# Designing a minibinder for a Phytophthora protein

The target is a pectinesterase inhibitor domain-containing protein from Phytophthora.

Target sequence: MATATSTLLVLLSAWTMATAVASLSSGEEAKVSADLLRAIQSDNARVDILVQLASPAQALQDSCDRSDLSALDRAQQASCVAETLQNFAEQTQQPMKDLLAQHSNLFDSSTFLWISNSVAVKDACQELVMVLARLDAVEKIDLEQVLEIQAGFDVFAAE

Starting binder: DKKEIEKEKERLNKLKEILKDYDPFIAEVIDVLSEEYVKKGDVEKIIQLVINFKYYVKQVLKQ

Predicted complex (target, then binder):
């Protein structure tokens, strides 16, 4: 009785720890949000994710956060920010574009974003999340938020 | 092309109005870039701007 119960608990623990998520190091697992970790516990799960790449904050500070920019009008400041963000994304995103092309069977579609230097990936599987979590270029992986449909949010309905 | 630009500009204005209360600095980037791209008639850049800001608003509202 007690021996059989203990064996069953050990087997259940082994099954839980044998998931692909459990194979990540502590540092790799920390990149994956808690709600995403829960969502991909099954290897059959398909989820929409947002992958955060290198932060553009230093590039913005170097290019747009100088005292001479405080004398510029708002249009010039905004143009500096937009150009810096777009260039930073162009410089940093190509390896991820290549990687996702190599794993195209692991997701449905991707959208590269220059404002936050991130990638939206639709219908990503557990394996893709594991691959992404192991990359130094990836800082964070989270579930894509689904916005509540309300009057006036029709801009999101087009997609 | 001008009908498509006006449609996408309306979408950008809706995104800007949402974003003003959360990140007014980035909401101003919408104004500056949309005026520039509308003036140039660059439909593809306006569409990409809409896509980028849709996702950015989702990220800001998640917080």
């Amino acid at each position: 009785m007690a021996t059989a119960t203990s064996t069953l608990l050990v087997l259940l623990s082994a099954w839980t720890m044998a998931t692909a998520v459990a194979s990540l190091s502590s540092g790799e697992e920390a990149k994956v949000s808690a709600d995403l970790l829960r969502a991909i516990q099954s290897d059959n799960a398909r989820v929409d994710i947002l992958v955060q790449l290198a932060s553009p904050a230093q590039a913005l500070q170097d290019s747009c956060d100088r005292s001479d920019l405080s004398a510029l009008d708002r249009a010039q400041q905004a143009s500096c920010v937009a150009e810096t963000l777009q260039n930073f994304a162009e410089q940093t995103q190509q390896p991820m574009k290549d990687l996702l092309a190599q794993h195209s069977n692991l997701f449905d579609s991707s959208t590269f974003l220059w404002i936050s230097n991130s990638v939206a990936v639709k219908d990503a599987c557990q394996e893709l999340v594991m691959v992404l979590a192991r990359l130094d270029a990836v800082e964070k992986i989270d579930l894509e938020q689904v916005l509540e449909i309300q009057a006036g949010f029709d801009v999101f309905a087009a997609e | 092309d001008k009908k498509e630009i006006e449609k996408e500009k309306e979408r950008l204005n809706k995104l800007k109005e949402i974003l003003k209360d959360y990140d007014p600095f980035i909401a101003e980037v919408i104004d500056v870039l949309s005026e520039e791209y509308v003036k140039k008639g660059d439909v593809e850049k306006i569409i990409q701007l809409v896509i980028n800001f849709k996702y950015y608003v989702k990220q800001v509202l998640k917080q």

Every structure and outcome here is a computer prediction, not a measurement of binding.

## The binder's helices and tail

Trial 1 makes R11L, L33A and N52Y in the starting binder, our first template. Binder Arg11 grazes the target's Val155, and Leu33 rests on its Ala82 and Trp114. Binder Asn52 lies along target residues Leu113 to Ile115, hydrogen-bonding to the backbone of Trp114 and Ile115. Together, the mutations are predicted to be very damaging, and no reliable complex emerges. Alanine may leave a gap, and tyrosine may not fit against that backbone.

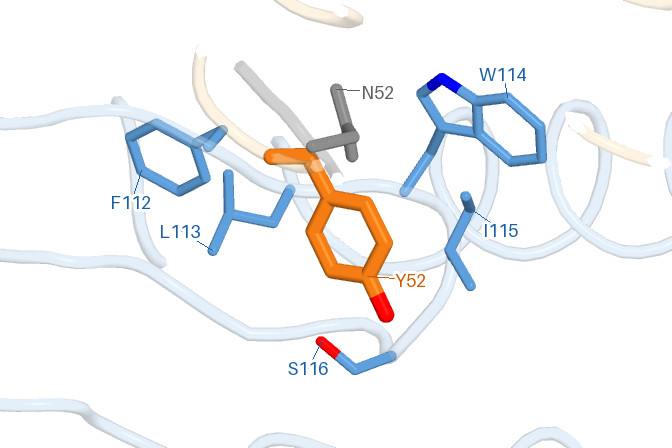
N52Y beside target Leu113, Trp114 and Ile115, with the old side chain in gray, the new one in orange and the target's residues in blue. These views use one predicted model apiece and draw its polar contacts as dashes; the text follows the consensus of the predictions, so the two can differ.

Trial 2 combines R11K with K62E. Binder Arg11 only brushes target Val155, while Lys62, in the binder's tail, forms a salt bridge with the target's Asp142, bonds to the Leu143 backbone and touches Gln145. The pair ranks better and becomes the template. Binder Lys11 now sits against Val155, whereas Glu62 keeps only the Gln145 contact. Elsewhere, binder Phe25 reaches target Ala78, and binder Lys58 no longer lies near the like charge of target Lys122. These small shifts may outweigh the lost salt bridge, but neither mutation is tested alone.

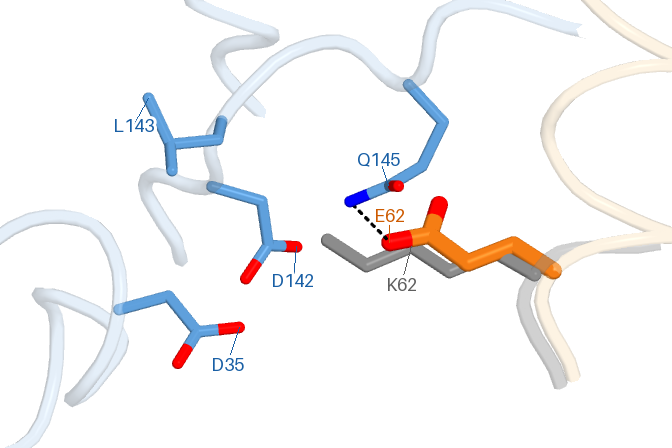
K62E near target Asp142, Leu143 and Gln145.

## Helix 3 and its neighbors

In trial 3 we have K54Y and K58I. Both binder lysines lean on the target's Phe156. Lys54 also touches Val155 and hydrogen-bonds to its backbone, while Lys58 meets Leu147 and pairs with Glu144. The variant ranks far worse, with no dependable binding mode. Lysine offers both a greasy stem and a charged tip, and these replacements probably cannot do both jobs.

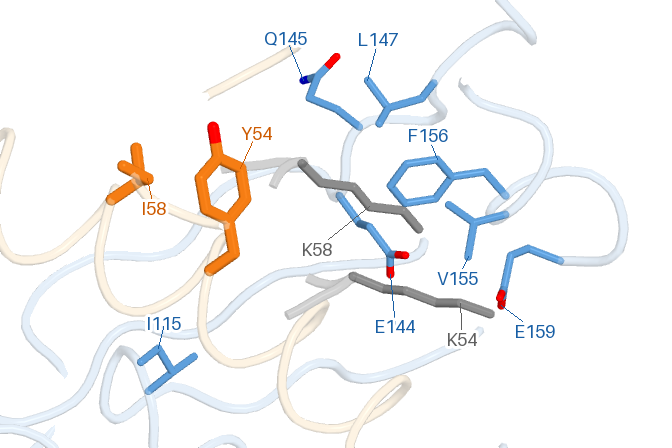
K58I and K54Y, laid onto the template's pose, near target Glu144, Leu147, Val155 and Phe156.

Trial 4 takes K54Y with N52E and Q59I. Binder Lys54 and Asn52 bond to the target's backbone, and Gln59 touches its Leu50 and hydrogen-bonds to Ser116. This set is predicted to be damaging. Binder Glu52 preserves the asparagine's contacts. Tyr54 meets the target's Leu147, Phe153 and Phe156 but loses the Val155 bond, and Ile59 hardly reaches anything. The missing hydrogen bonds are a plausible cost. Since Tyr54 permits a complex here, K58I may have contributed to the previous collapse.

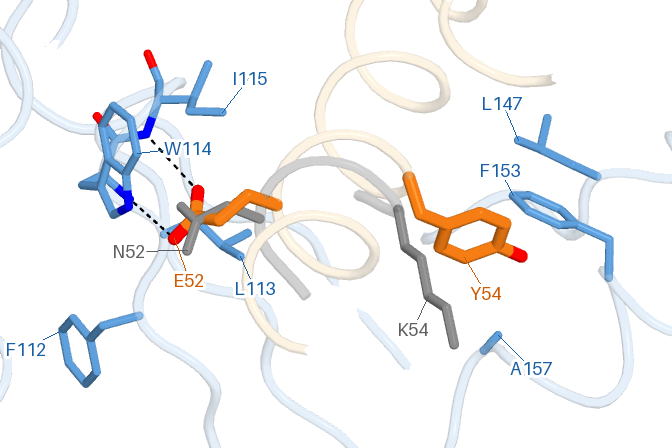
N52E and K54Y among target Leu113, Trp114, Ile115, Leu147 and Phe153.

Trial 5 tries L15M and I51V. Binder Leu15 nestles against the target's Val155 and Phe156, and Ile51 skims its Thr111 and Leu113. Conservative as the mutations look, the design ranks far worse and has no credible pose. The contacts do not explain so large a drop.

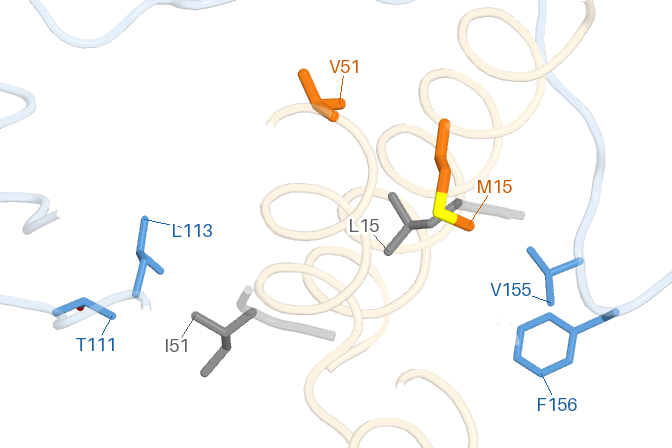
L15M and I51V with target Thr111, Leu113, Val155 and Phe156.

Trial 6 brings K11R, F53W and Y56L. Binder Lys11 touches target Val155, and the rings of Phe53 and Tyr56 both contact target Ile115. The combination is predicted to be strongly damaging. Binder Arg11 gains a salt bridge to target Glu159 and Trp53 stays on Ile115, but Leu56 scarcely reaches it, and binder Lys54 loses Val155. Weaker packing at these two sites likely outweighs the new charge pair.

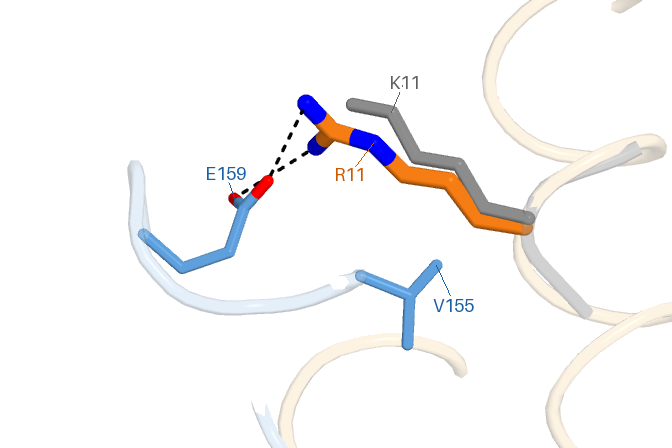
K11R beside target Val155 and Glu159.

## The faces of helices 1 and 2

Trial 7 pairs I18M with F25Y. Binder Ile18 meets the target's Phe153, and Phe25 lies across its Gln77, Ala78 and Val81. The result ranks worse than the template. Binder Met18 spreads over the target's Ile149, Phe153 and Phe156, but Tyr25 trades its old partners for Arg66. The added hydroxyl may be a poor match for the largely nonpolar patch that the ring leaves.

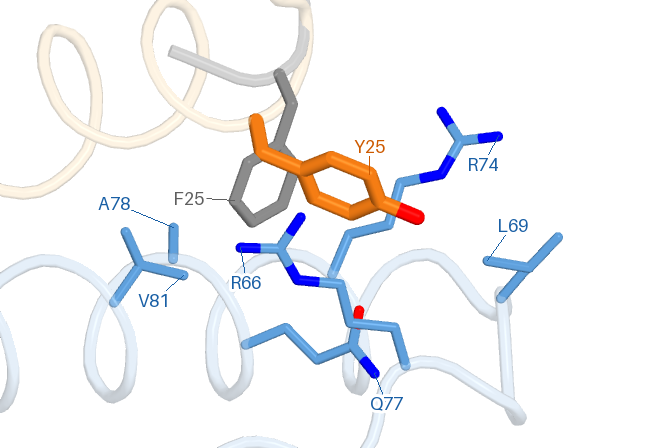
F25Y near target Arg66, Gln77, Ala78 and Val81.

For trial 8, the mutations are K14H, V29Y and N52L. Binder Lys14 forms a salt bridge with target Asp154, Val29 touches target Ala78, and Asn52 makes its backbone bonds. The prediction is severely damaging, with no trustworthy complex. Histidine is mostly uncharged, leucine's side chain cannot hydrogen-bond, and tyrosine adds bulk and a hydroxyl. Any of these could be responsible.

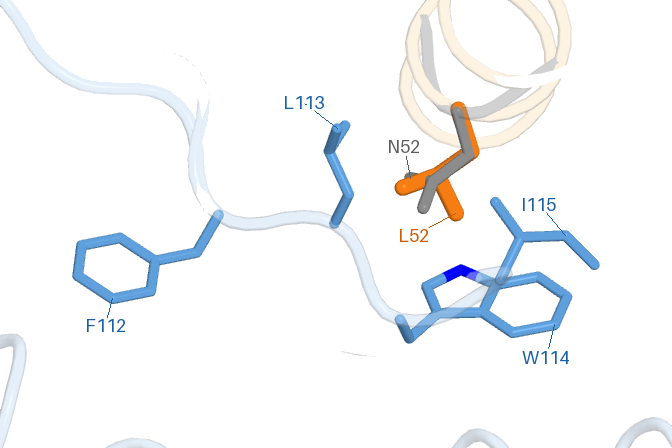
N52L, laid onto the template's pose, beside target Leu113, Trp114 and Ile115.

## Along helix 3

Trial 9 introduces L49Y and L61R. Binder Leu49 contacts the target's Trp114, and Leu61 sits against its Leu147 and Phe153. This variant ranks much worse. Binder Tyr49 keeps Trp114, but Arg61 holds only Leu147, and binder Leu15 and Phe25 also lose contacts. A charge on this hydrophobic patch may unsettle the wider interface.

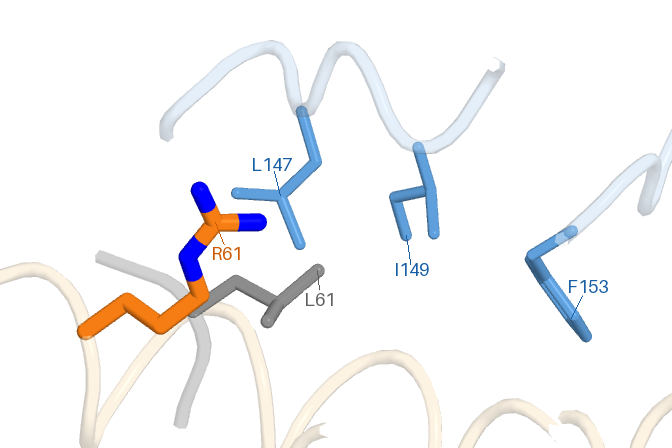
L61R near target Leu147, Ile149 and Phe153.

Trial 10 tests Q59F and E62V. Binder Gln59 touches target Leu50 and bonds to Ser116, while Glu62 lies against target Gln145. The pair is predicted to be highly damaging. Both new side chains keep the packing, but the bond to Ser116 disappears. As in trial 4, position 59 seems to need a polar group, though one bond may not explain the whole drop.

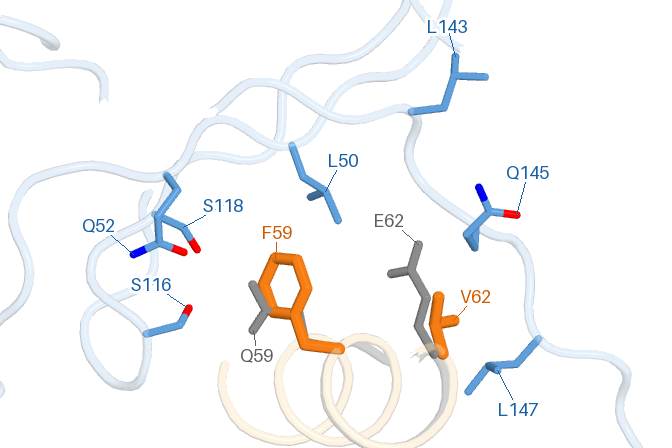
Q59F and E62V near target Leu50, Ser116, Ser118 and Gln145.

## Hydrophobic contacts across the helices

Trial 11 sets I18M alongside I26L. Binder Ile18 rests on target Phe153, and Ile26 just grazes target Ile115. The design ranks worse. Binder Met18 adds target Phe156 and Leu26 remains marginal, so the contacts offer no clear reason. Both designs carrying Met18 fall behind, hinting that its extra reach brings little.

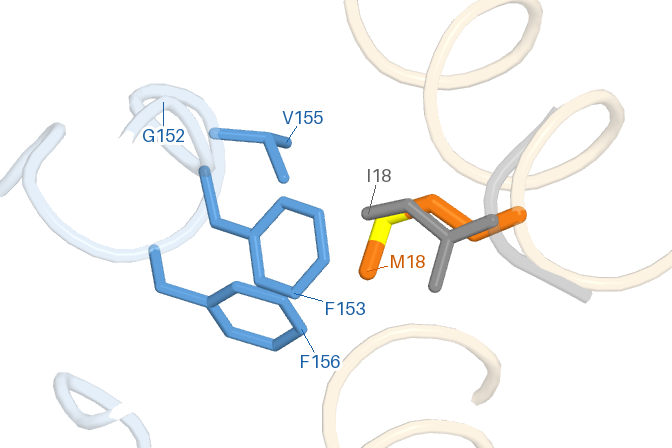
I18M beside target Phe153, Val155 and Phe156.

Trial 12 groups L33M, K54L and Y55F. Binder Leu33 covers the target's Ala82 and Trp114, Lys54 engages its Val155 and Phe156, and Tyr55 spans its Leu113, Ala120 and Glu144. These mutations are predicted to be very damaging, leaving no convincing pose. Removing the lysine's amine and the tyrosine's hydroxyl may matter, but their effects cannot be separated from that of L33M.

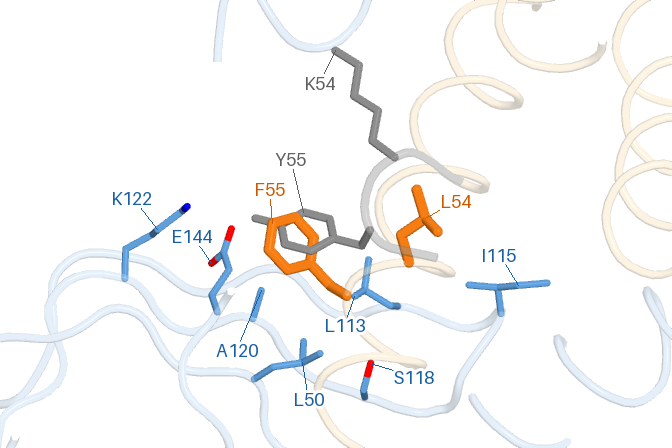
Y55F and K54L, laid onto the template's pose, with target Leu113, Ala120, Lys122 and Glu144.

Trial 13 applies V32F and Q59T. Binder Val32 fits against the target's Ala75 and Ala78, and Gln59 reaches its Leu50 and Ser116. The variant ranks worse. Binder Phe32 leaves the alanines for target Ser79, suggesting that it is too large for the spot. Thr59 is polar but apparently too short to keep the Ser116 bond.

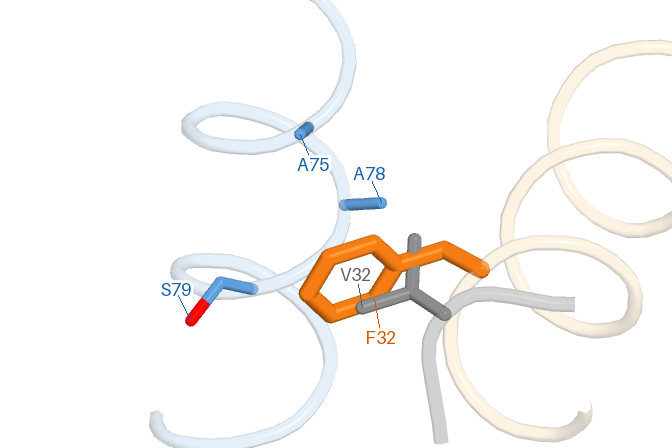
V32F near target Ala75, Ala78 and Ser79.

## Where helices 2 and 3 meet the target

Trial 14 joins E28D, V29F and N52E. Binder Glu28 forms a salt bridge with the target's Arg74, Val29 touches only Ala78, and Asn52 bonds to the backbone of Trp114 and Ile115. The set is predicted to be advantageous and becomes the template. Binder Asp28 keeps the salt bridge and Glu52 the backbone bonds, while Phe29 now spans the target's Ala78, Val81, Ala82 and Trp114. Filling that hydrophobic space is a likely benefit, though no trial isolates it. Tyrosine here in trial 8 fared very differently, but it brought a hydroxyl and different companion mutations.

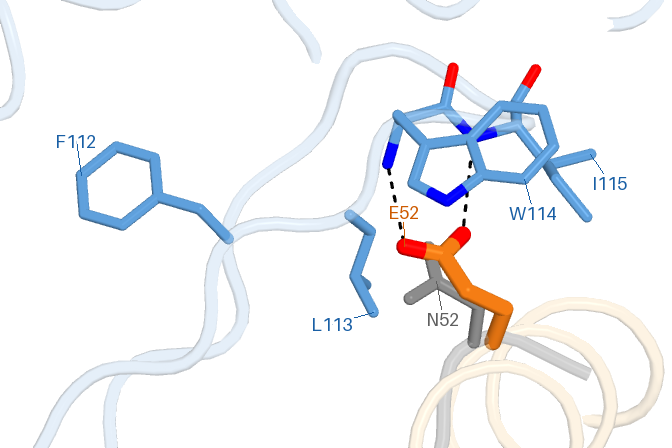
N52E beside target Leu113, Trp114 and Ile115.

Trial 15 makes F25L and K54E. Binder Phe25 rests on target Val81, and Lys54 holds target Val155 and Phe156. Against the new template, this ranks far worse. Binder Leu25 finds no stable partner, Glu54 only skims Val155, and binder Lys14 loses its salt bridge. The new negative charge may be repelled by the target's nearby Asp154 and Glu159.

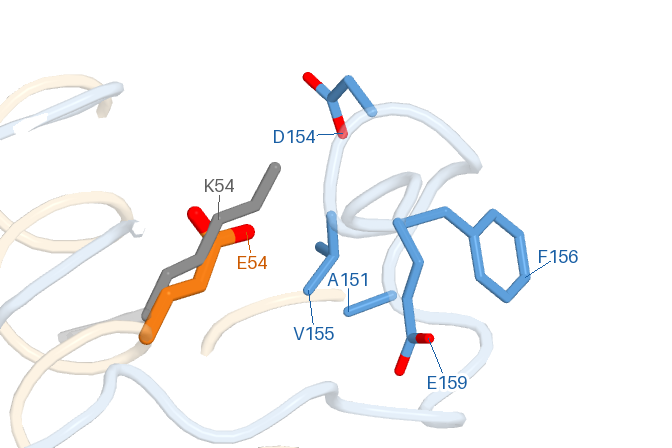
K54E near target Asp154, Val155, Phe156 and Glu159.

In trial 16 come L49F, F53M and K54R. Binder Leu49 now only brushes the target's Trp114 and Ile115, Phe53 contacts Ile115, and Lys54 bonds to the Val155 backbone. The outcome is predicted to be damaging. Binder Phe49 gains a firmer contact with Trp114, but Met53 largely withdraws from Ile115, and Arg54 retains only Phe156. Positive charge alone seems insufficient at position 54.

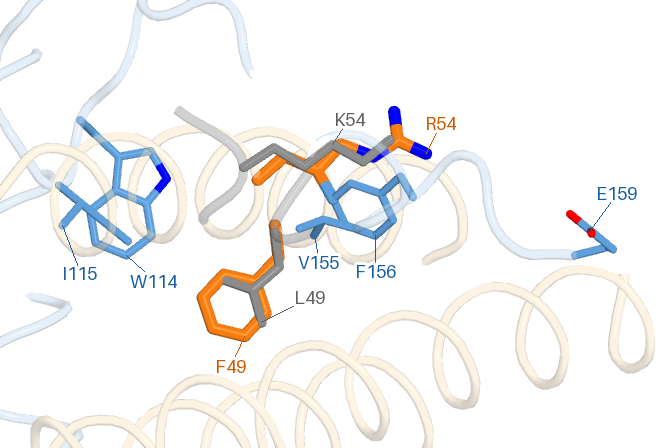
K54R and L49F with target Trp114, Ile115, Val155 and Phe156.

Trial 17 combines F25I and D28F. Binder Phe25 meets target Val81, and Asp28 pairs with target Arg74. The design ranks worse, so the template stays. Binder Ile25 has no lasting contact, and Phe28 touches Arg74 without a salt bridge. Both losses probably count.

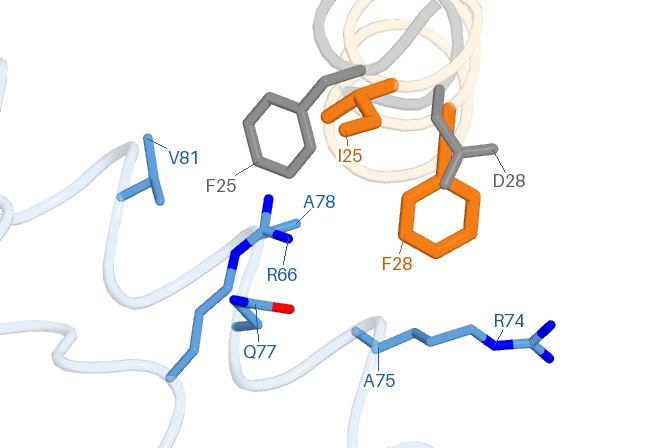
D28F and F25I near target Arg74, Ala78 and Val81.

## What this target wants

The best design is that of trial 14. It carries R11K, E28D, V29F, N52E and K62E, has a confidently predicted interface, and ranks far better than the start.

Final binder: DKKEIEKEKEKLNKLKEILKDYDPFIADFIDVLSEEYVKKGDVEKIIQLVIEFKYYVKQVLEQ

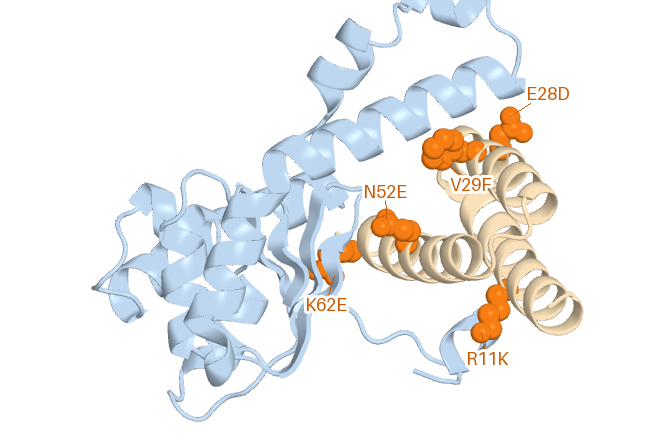
The final complex, with the target in pale blue, the binder in pale orange and the side chains that differ from the start as orange spheres.

Because the mutations come in groups, preferences at single positions are inferences. On binder helix 2, the predictions favor phenylalanines at 25 and 29 and leucine at 33 against the target's Ala78, Val81, Ala82 and Trp114. They also favor a small valine at 32 and an acid at 28 facing target Arg74.

On binder helix 3, they favor asparagine or glutamate at 52 for the backbone of target Trp114 and Ile115, with Phe53, Tyr55 and Tyr56 packing nearby. Glutamine at 59 has the length and polarity to reach target Ser116. Binder lysines at 14, 54 and 58 pair packing with polar bonds, while Lys11, Leu15, Ile18 and Leu61 cover the hydrophobic surface around the target's Phe153, Val155 and Phe156.

The predictions argue against replacing binder Lys54, Phe25 or Gln59, putting a charge at 61, or giving up a hydrogen bond or salt bridge for bulk alone. The added bulk they favor is at 29, in a design that keeps the salt bridge at 28 and the backbone bonds at 52.